Changes to a minibinder against a Caudoviricetes virion structural protein

The binder covers a surface of strands and neighbouring loops on a virion structural protein from an unclassified Caudoviricetes phage. The target sequence may represent one domain of that protein. All structures here, and every gain, loss or unchanged result, are computed rather than measured.

Target sequence: MTYRVTVRASERIEASALKGRTSYLCAEKDEPLTLLGQIPGTDQFVVSVQDRARPLVFKAREHELKF

Starting binder, 94 residues: SDEELIRRILEVIERILELLRQPNPDEEEIERLLEELRRLLRERFPNRPHLYVVQDPDGNFTVILFDDDGDILDIQRFDSSVINRPVFEEALRQ

The two are predicted to dock like this:
Amino acid sequence: MTYRVTVRASERIEASALKGRTSYLCAEKDEPLTLLGQIPGTDQFVVSVQDRARPLVFKAREHELKF
Amino acid sequence: SDEELIRRILEVIERILELLRQPNPDEEEIERLLEELRRLLRERFPNRPHLYVVQDPDGNFTVILFDDDGDILDIQRFDSSVINRPVFEEALRQ
């Protein structure tokens, strides 16, 4: 039994590339995201971007998401 | 064999992540390992996707993201205990 929880980005979300001098777009403001889980003891969530040519998985803080 | 390639890929990923955890990471060694990882991924997965997902024996997911120039942009590790695996796999399938 699998169910999907959708949230939205409350703001544009970017992440630092492996070498923290470059950033890349994770989600545009209001973009629907699939909630994959929460990192225990933190305000961080693991989310994925829906309906894109280039899907992505990333971590977002609670304040970056609209539940 | 494919199993030997996957094992080597996982070894290179672990070495990169270990170096990145150091307070003053050896950038030159990281670059060499990133180039080796790119070569191994392209040998094992010749269709050249922009995102690779590799699962280790403990069930954790490593996601490797490529930029438009064909270079590794990011490496992310996700613990299997914090991710709903069927939802994760469905979200990445297109």
């Amino acid at each position: 039994m699998t169910y999907r929880v959708t949230v939205r980005a409350s703001e544009r979300i970017e992440a630092s590339a492996l070498k923290g001098r470059t950033s890349y777009l994770c989600a545009e403001k209001d973009e629907p995201l699939t909630l994959l889980g929460q990192i225990p003891g933190t305000d961080q969530f693991v989310v994925s971007v829906q309906d894109r040519a280039r899907p992505l998985v990333f971590k977002a803080r609670e304040h970056e998401l609209k539940f | 064999s494919d199993e030997e390639l996957i094992r080597r890929i996982l070894e290179v990923i672990e070495r990169i992540l270990e170096l990145l955890r150091q307070p003053n990471p050896d950038e030159e060694e990281i670059e060499r390992l990133l180039e080796e990882l790119r070569r191994l991924l392209r040998e094992r997965f010749p269709n050249r996707p922009h995102l690779y997902v590799v699962q280790d024996p403990d069930g954790n997911f490593t996601v490797i993201l490529f930029d438009d120039d064909g270079d590794i942009l990011d490496i992310q590790r996700f613990d299997s205990s914090v991710i709903n695996r069927p939802v994760f796999e469905e979200a990445l399938r297109q």

The surface presents hydrophobic Leu18, Leu36, Val46, Leu56 and Val57, aromatic Tyr24, and positively charged Lys19, Arg54 and Lys59. Every change is made in the binder and compared with the working design, the best one so far.

Trial 1. If Leu65Met/Leu92Ile is introduced, predicted binding is comparable, and the working design stays. In strand 2, Leu65 lies against target Tyr24 and Leu56, whereas methionine meets target Leu56 and Val57. In helix 3, Ile92 only grazes target Val57, which leucine packed against. Both positions remain hydrophobic, which may explain the tolerance, although the binder loses its contacts from His50 and Asp68 to target Arg54.

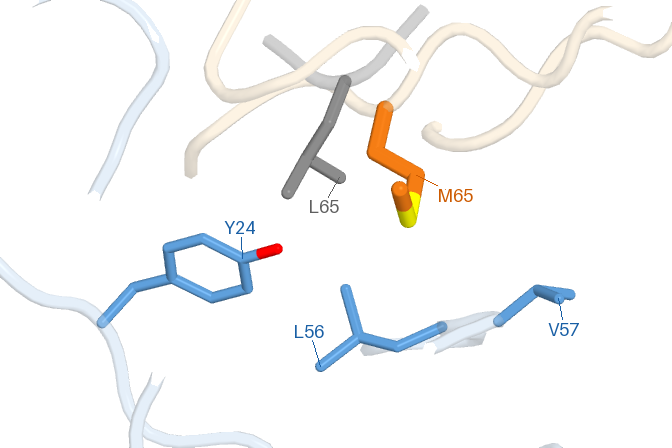
Leu65Met beside target Tyr24, Leu56 and Val57, with the old side chain gray, the new one orange and target residues blue. Dashes in these pictures mark polar contacts in a single prediction; the description keeps to bonds found in a majority of the models.

Trial 2. The Gln76His variant is predicted to bind worse and is set aside. Gln76, in strand 3, brushes target Tyr24, Val57 and Phe58, and histidine brushes only the first two. Binder His50 loses its hydrogen bond to the target Pro55 backbone, and binder Phe88 leaves target Val57. The rigid ring may fit less easily, but its faint contacts give no clear explanation.

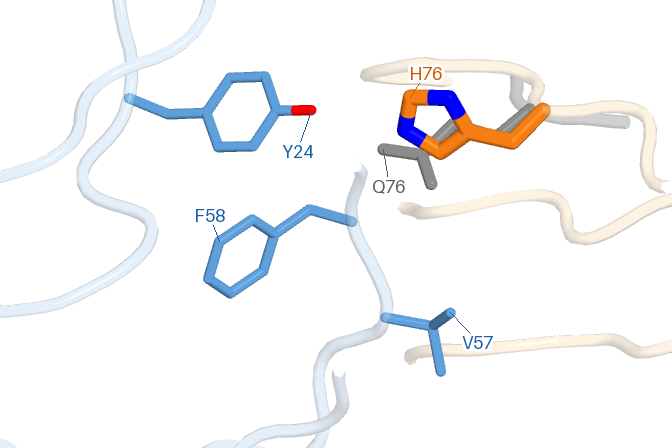
Gln76His with target Tyr24, Val57 and Phe58.

Trial 3. The model predicts that Leu51Val/Asp68Glu/Phe78Leu greatly weakens the interface, leaving no reliable placement of the binder. Leu51 in strand 1 lay near target Pro55 and Leu56, and loop residue Asp68 formed a salt bridge with target Arg54. Phe78 in strand 3 covered target Val46, Val57 and Lys59. Leucine may cover less of that patch, but the three changes cannot be separated, and none is kept.

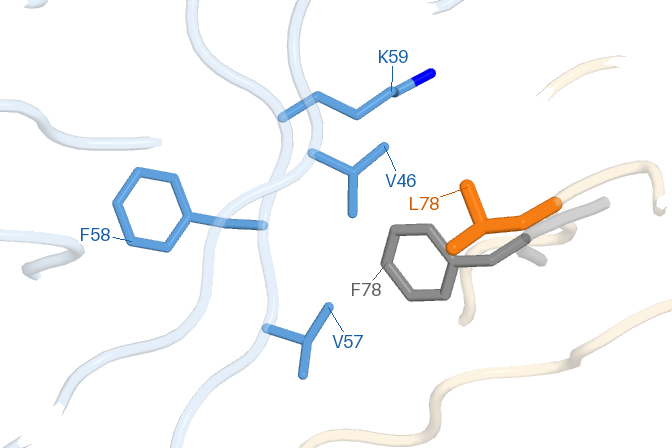
Phe78Leu with target Val46, Val57, Phe58 and Lys59.

Trial 4. With Leu65Glu, binding is expected to be far poorer, and the change is dropped. No dependable complex emerges. Leucine sat against target Tyr24 and Leu56, where burying a carboxylate is probably costly. Together with the tolerated methionine, this suggests that position 65 needs a nonpolar side chain.

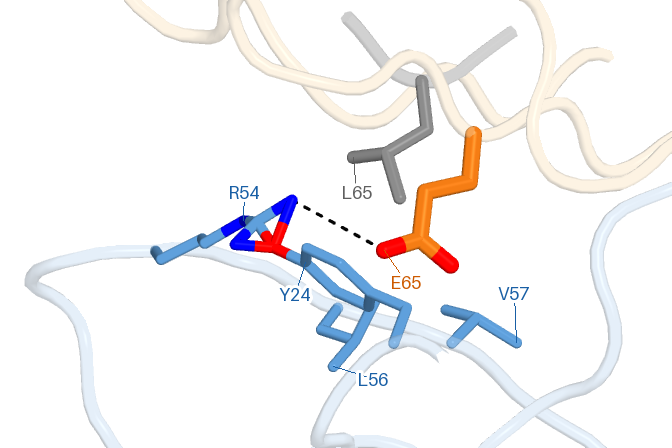
Leu65Glu with target Tyr24, Arg54, Leu56 and Val57.

Trial 5. The Asp74Val/Pro86Ile variant is judged far worse in predicted binding, has no well-defined position on the target, and is discarded. Asp74 in strand 3 both packed against and hydrogen-bonded to target Tyr24, while Pro86 in helix 3 hardly reached target Thr2. Valine cannot make that side-chain bond, though replacing the proline may also disturb the helix.

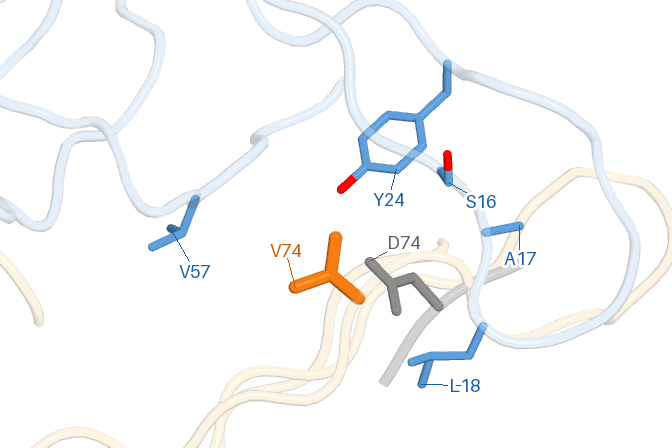
Asp74Val with target Ser16, Ala17, Leu18, Tyr24 and Val57.

Trial 6. In the model, Leu20Lys/Phe88His weakens the interface severely, and the pair is not retained. Leu20 in helix 1 rested on target Leu18, and Phe88 in helix 3 on target Leu36 and Val57. The new contacts cannot be read with confidence. Both changes bring polar groups to hydrophobic partners, so either could be responsible.

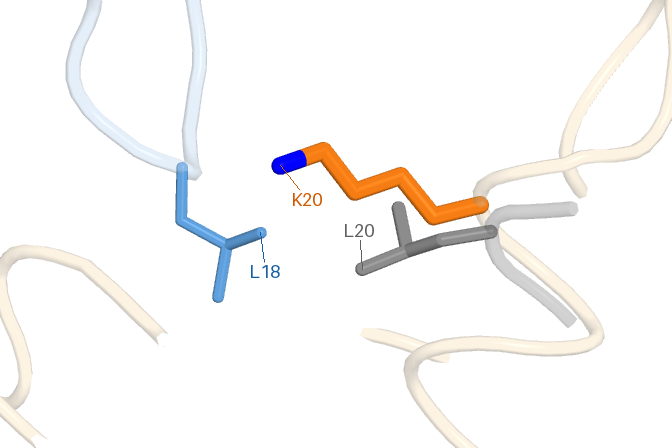
Leu20Lys with target Leu18.

Trial 7. If Asn84Phe is made, predicted binding is poorer, and asparagine stays. Both residues make only glancing contact with target Leu36 from this binder loop, although binder Leu34 gains contact with target Lys19. The aromatic ring apparently finds little to bury against, and asparagine may better suit the loop's shape.

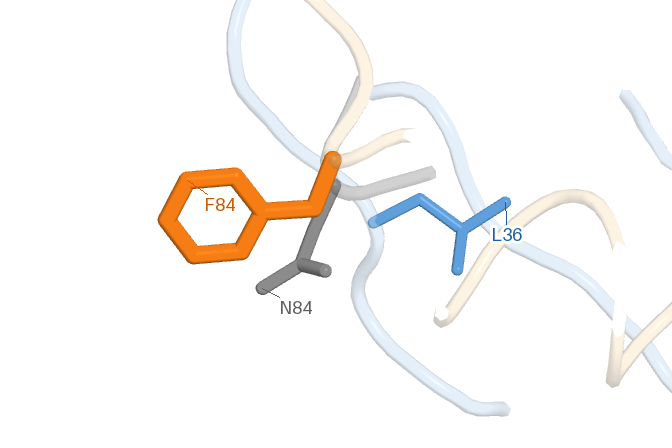
Asn84Phe with target Leu36.

Trial 8. The His50Pro variant is predicted to bind better and becomes the working design. In the loop before strand 1, histidine lay against target Arg54 and Pro55 and hydrogen-bonded to the Pro55 backbone. Proline keeps only the packing against target Pro55. Binder Leu51, Leu73 and Ala91 gain contacts with target Pro55, Thr22 and Leu36, respectively, while binder Phe88 leaves target Val57. A stiffer loop may seat the binder well enough to outweigh the lost bond.

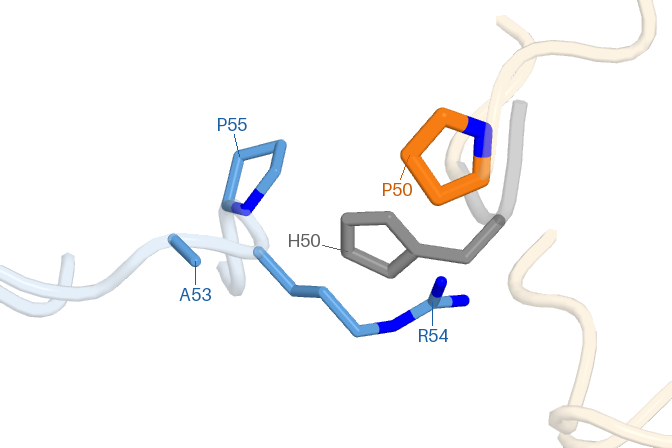
His50Pro with target Ala53, Arg54 and Pro55.

Trial 9. The model predicts that Leu20Thr weakens the interface, so leucine is retained. Threonine still touches target Leu18, but being smaller and more polar, it probably shields that side chain less well. Nearby contacts rearrange: binder Gln22 and Pro25 leave target Lys19, binder Ile30 leaves target Arg21, and binder Glu31 gains a salt bridge with target Lys19.

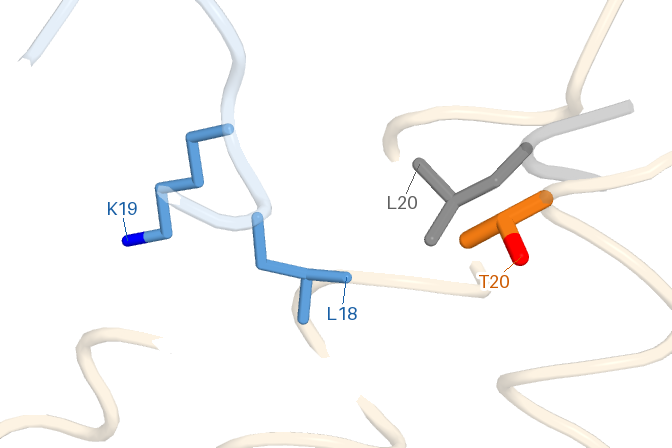
Leu20Thr with target Leu18 and Lys19.

Trial 10. With Phe61Tyr/Asp74Asn/Val82Asp, binding is expected to be better, and all three changes enter the working design. Position 61 in strand 2 has no stable target contact in either form. Asn74 preserves the hydrogen bond and packing with target Tyr24, though not the contact with target Ala17. Loop residue Val82 only skimmed the target, whereas Asp82 forms a backbone-to-backbone hydrogen bond with target Gln38 and lies against target Ile39. Binder Val63 also gains contact with target Val57, and binder Glu31 pairs with target Lys19. The loop's new anchor is a plausible cause, but no change is isolated.

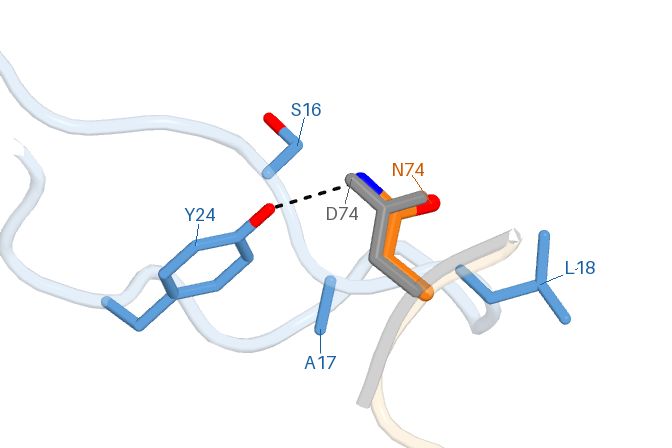
Asp74Asn with target Ser16, Ala17, Leu18 and Tyr24.

Trial 11. The Phe78Lys/Phe88Ile/Gln94Leu variant is judged far worse in predicted binding and is dropped, with no credible bound arrangement. Phe78 covered target Val46, Val57 and Lys59, Phe88 covered target Leu36, and terminal Gln94 touched target Pro55. Removing two aromatic rings may undermine the hydrophobic contact, and Lys78 would add positive charge beside target Lys59.

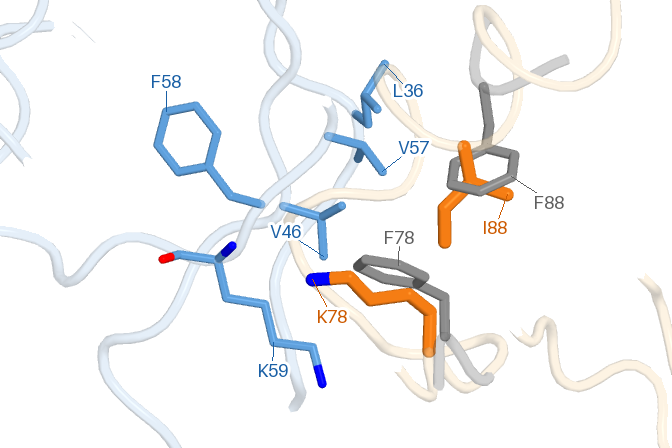
Phe78Lys/Phe88Ile laid onto the earlier design's pose, with target Leu36, Val46, Val57, Phe58 and Lys59.

Trial 12. According to the model, Val63Met/Asp68Tyr/Pro86Asn greatly weakens the interface, and the working design stands. The binder's placement becomes uncertain. Methionine may crowd the site where Val63, in strand 2, met target Val57, and tyrosine cannot replace the Asp68 salt bridge to target Arg54. The peripheral Pro86 is also lost, so the cause is unresolved.

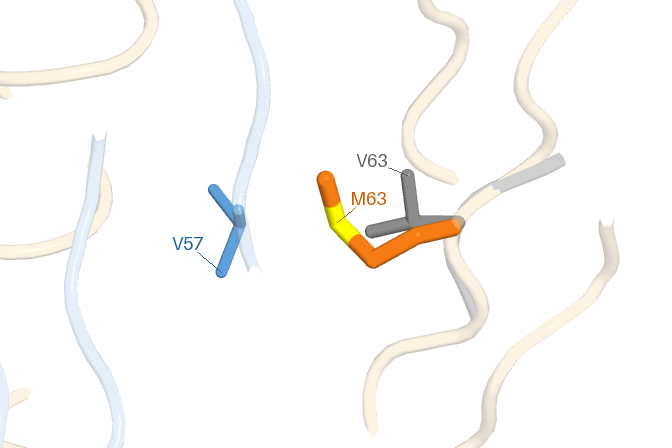
Val63Met with target Val57.

Trial 13. If Ile75Phe/Pro86Lys is introduced, predicted binding is far poorer, with no trustworthy complex, and neither change is kept. Ile75 in strand 3 packed against target Leu18, where a ring may be too bulky. However, all three variants that replace Pro86 fare badly, so the proline may matter despite its slight contact with target Thr2.

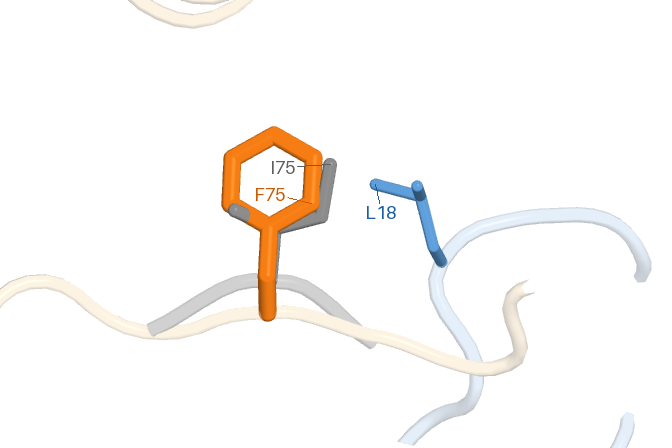
Ile75Phe with target Leu18.

Trial 14. The Asp82Leu/Ile83Val variant is predicted to bind far worse and is set aside. Leu82 packs against target Ile39 and Pro40 but lacks the backbone bond to target Gln38. Val83 keeps isoleucine's contact with target Val46 and adds target Leu36. Binder Phe66 and Arg77 lose backbone hydrogen bonds to target Arg54 and Lys59, and binder Val63 leaves target Val57. The added hydrophobic contact apparently cannot offset these losses.

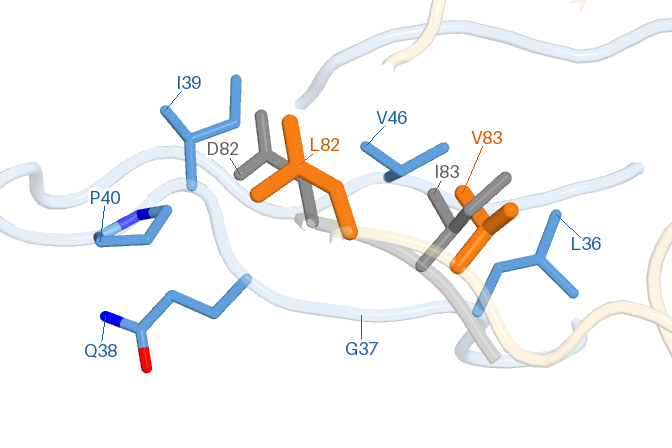
Asp82Leu/Ile83Val with target Leu36, Gly37, Gln38, Ile39, Pro40 and Val46.

Trial 15. The model predicts that Gln76Ile/Val87Ser sharply weakens the interface, leaving the binding mode unresolved, and the pair is discarded. In the working design, Gln76 hydrogen-bonds to the target Val57 backbone, and Val87 in helix 3 rests on target Thr2 and Leu36. Isoleucine has no polar side-chain group and serine offers little nonpolar surface, so both may contribute.

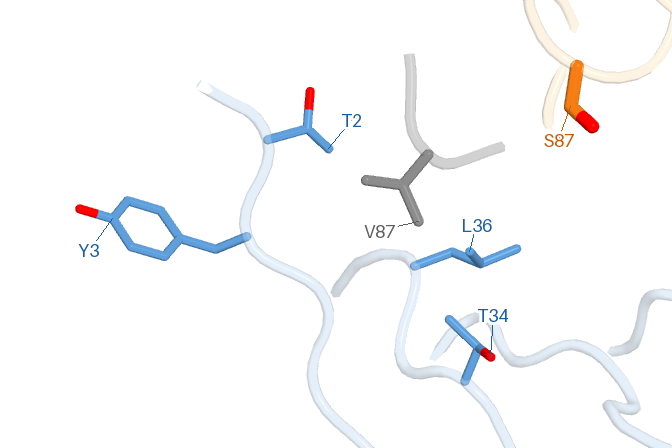
Val87Ser laid onto the earlier design's pose, with target Thr2, Tyr3, Thr34 and Leu36.

Trial 16. With Glu31Arg/Ile75Met, binding is expected to be far poorer, and neither change goes forward. No convincing complex is obtained. Glu31 in helix 2 formed a salt bridge with target Lys19, which arginine would probably repel. Flexible methionine may also fit target Leu18 less snugly than isoleucine.

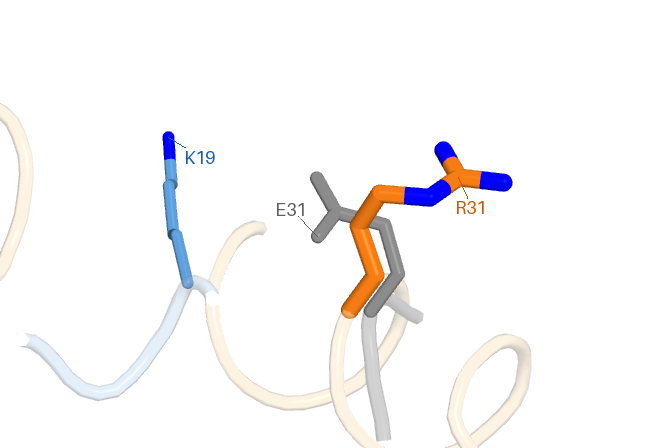
Glu31Arg with target Lys19.

Trial 17. The Glu31Asp/Ile83Val variant is judged better in predicted binding and becomes the working design. Both side chains shorten while keeping their partners: Asp31 pairs with target Lys19, and Val83 meets target Val46. Binder Pro50 and Ala91 gain contacts with target Pro55 and Leu36, while binder Leu73 leaves target Ala17. Neither change can be credited alone, but the tolerance of Val83 here points to Asp82Leu as the likelier liability in trial 14.

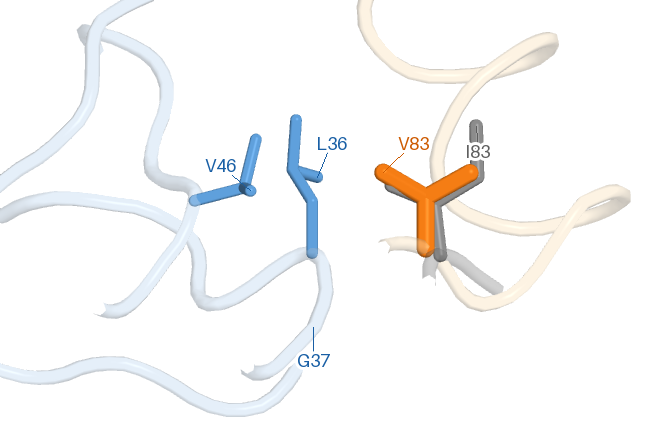
Ile83Val with target Leu36, Gly37 and Val46.

The best design overall carries Glu31Asp/His50Pro/Phe61Tyr/Asp74Asn/Val82Asp/Ile83Val. It is predicted to bind far better than the starting design, with a confidently modelled interface.

Final binder sequence: SDEELIRRILEVIERILELLRQPNPDEEEIDRLLEELRRLLRERFPNRPPLYVVQDPDGNYTVILFDDDGDILNIQRFDSSDVNRPVFEEALRQ

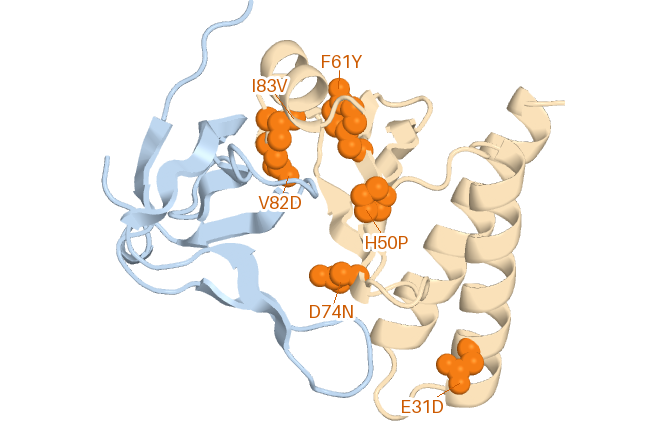
The whole final complex, with the target pale blue, the binder pale orange and side chains that differ from the start as orange spheres.

For this target, the predictions favor a binder that covers the hydrophobic patches with nonpolar side chains. Binder Leu20, Leu34 and Ile75 meet target Leu18, and binder Leu65 meets target Tyr24 and Leu56. Binder Val63, Phe78, Val83 and Leu92 cover the region of target Val46 and Val57, while binder Val87, Phe88 and Ala91 cover target Leu36. Binder Pro50 suits the site beside target Pro55.

Around these patches, the favored design has acidic residues at binder positions 31 and 68, facing target Lys19 and Arg54. It has hydrogen-bonding side chains at 74 and 76 for target Tyr24 and the Val57 backbone, and an aspartate at 82 whose backbone pairs with target Gln38.

The predictions argue against glutamate at binder position 65, threonine at 20, histidine at 76 and phenylalanine at 84. Less certainly, since the changes came in groups, they discourage positive charge facing the target's lysines, a hydrophobic residue at 74 or 82, and replacement of binder Phe78, Pro86 or Phe88.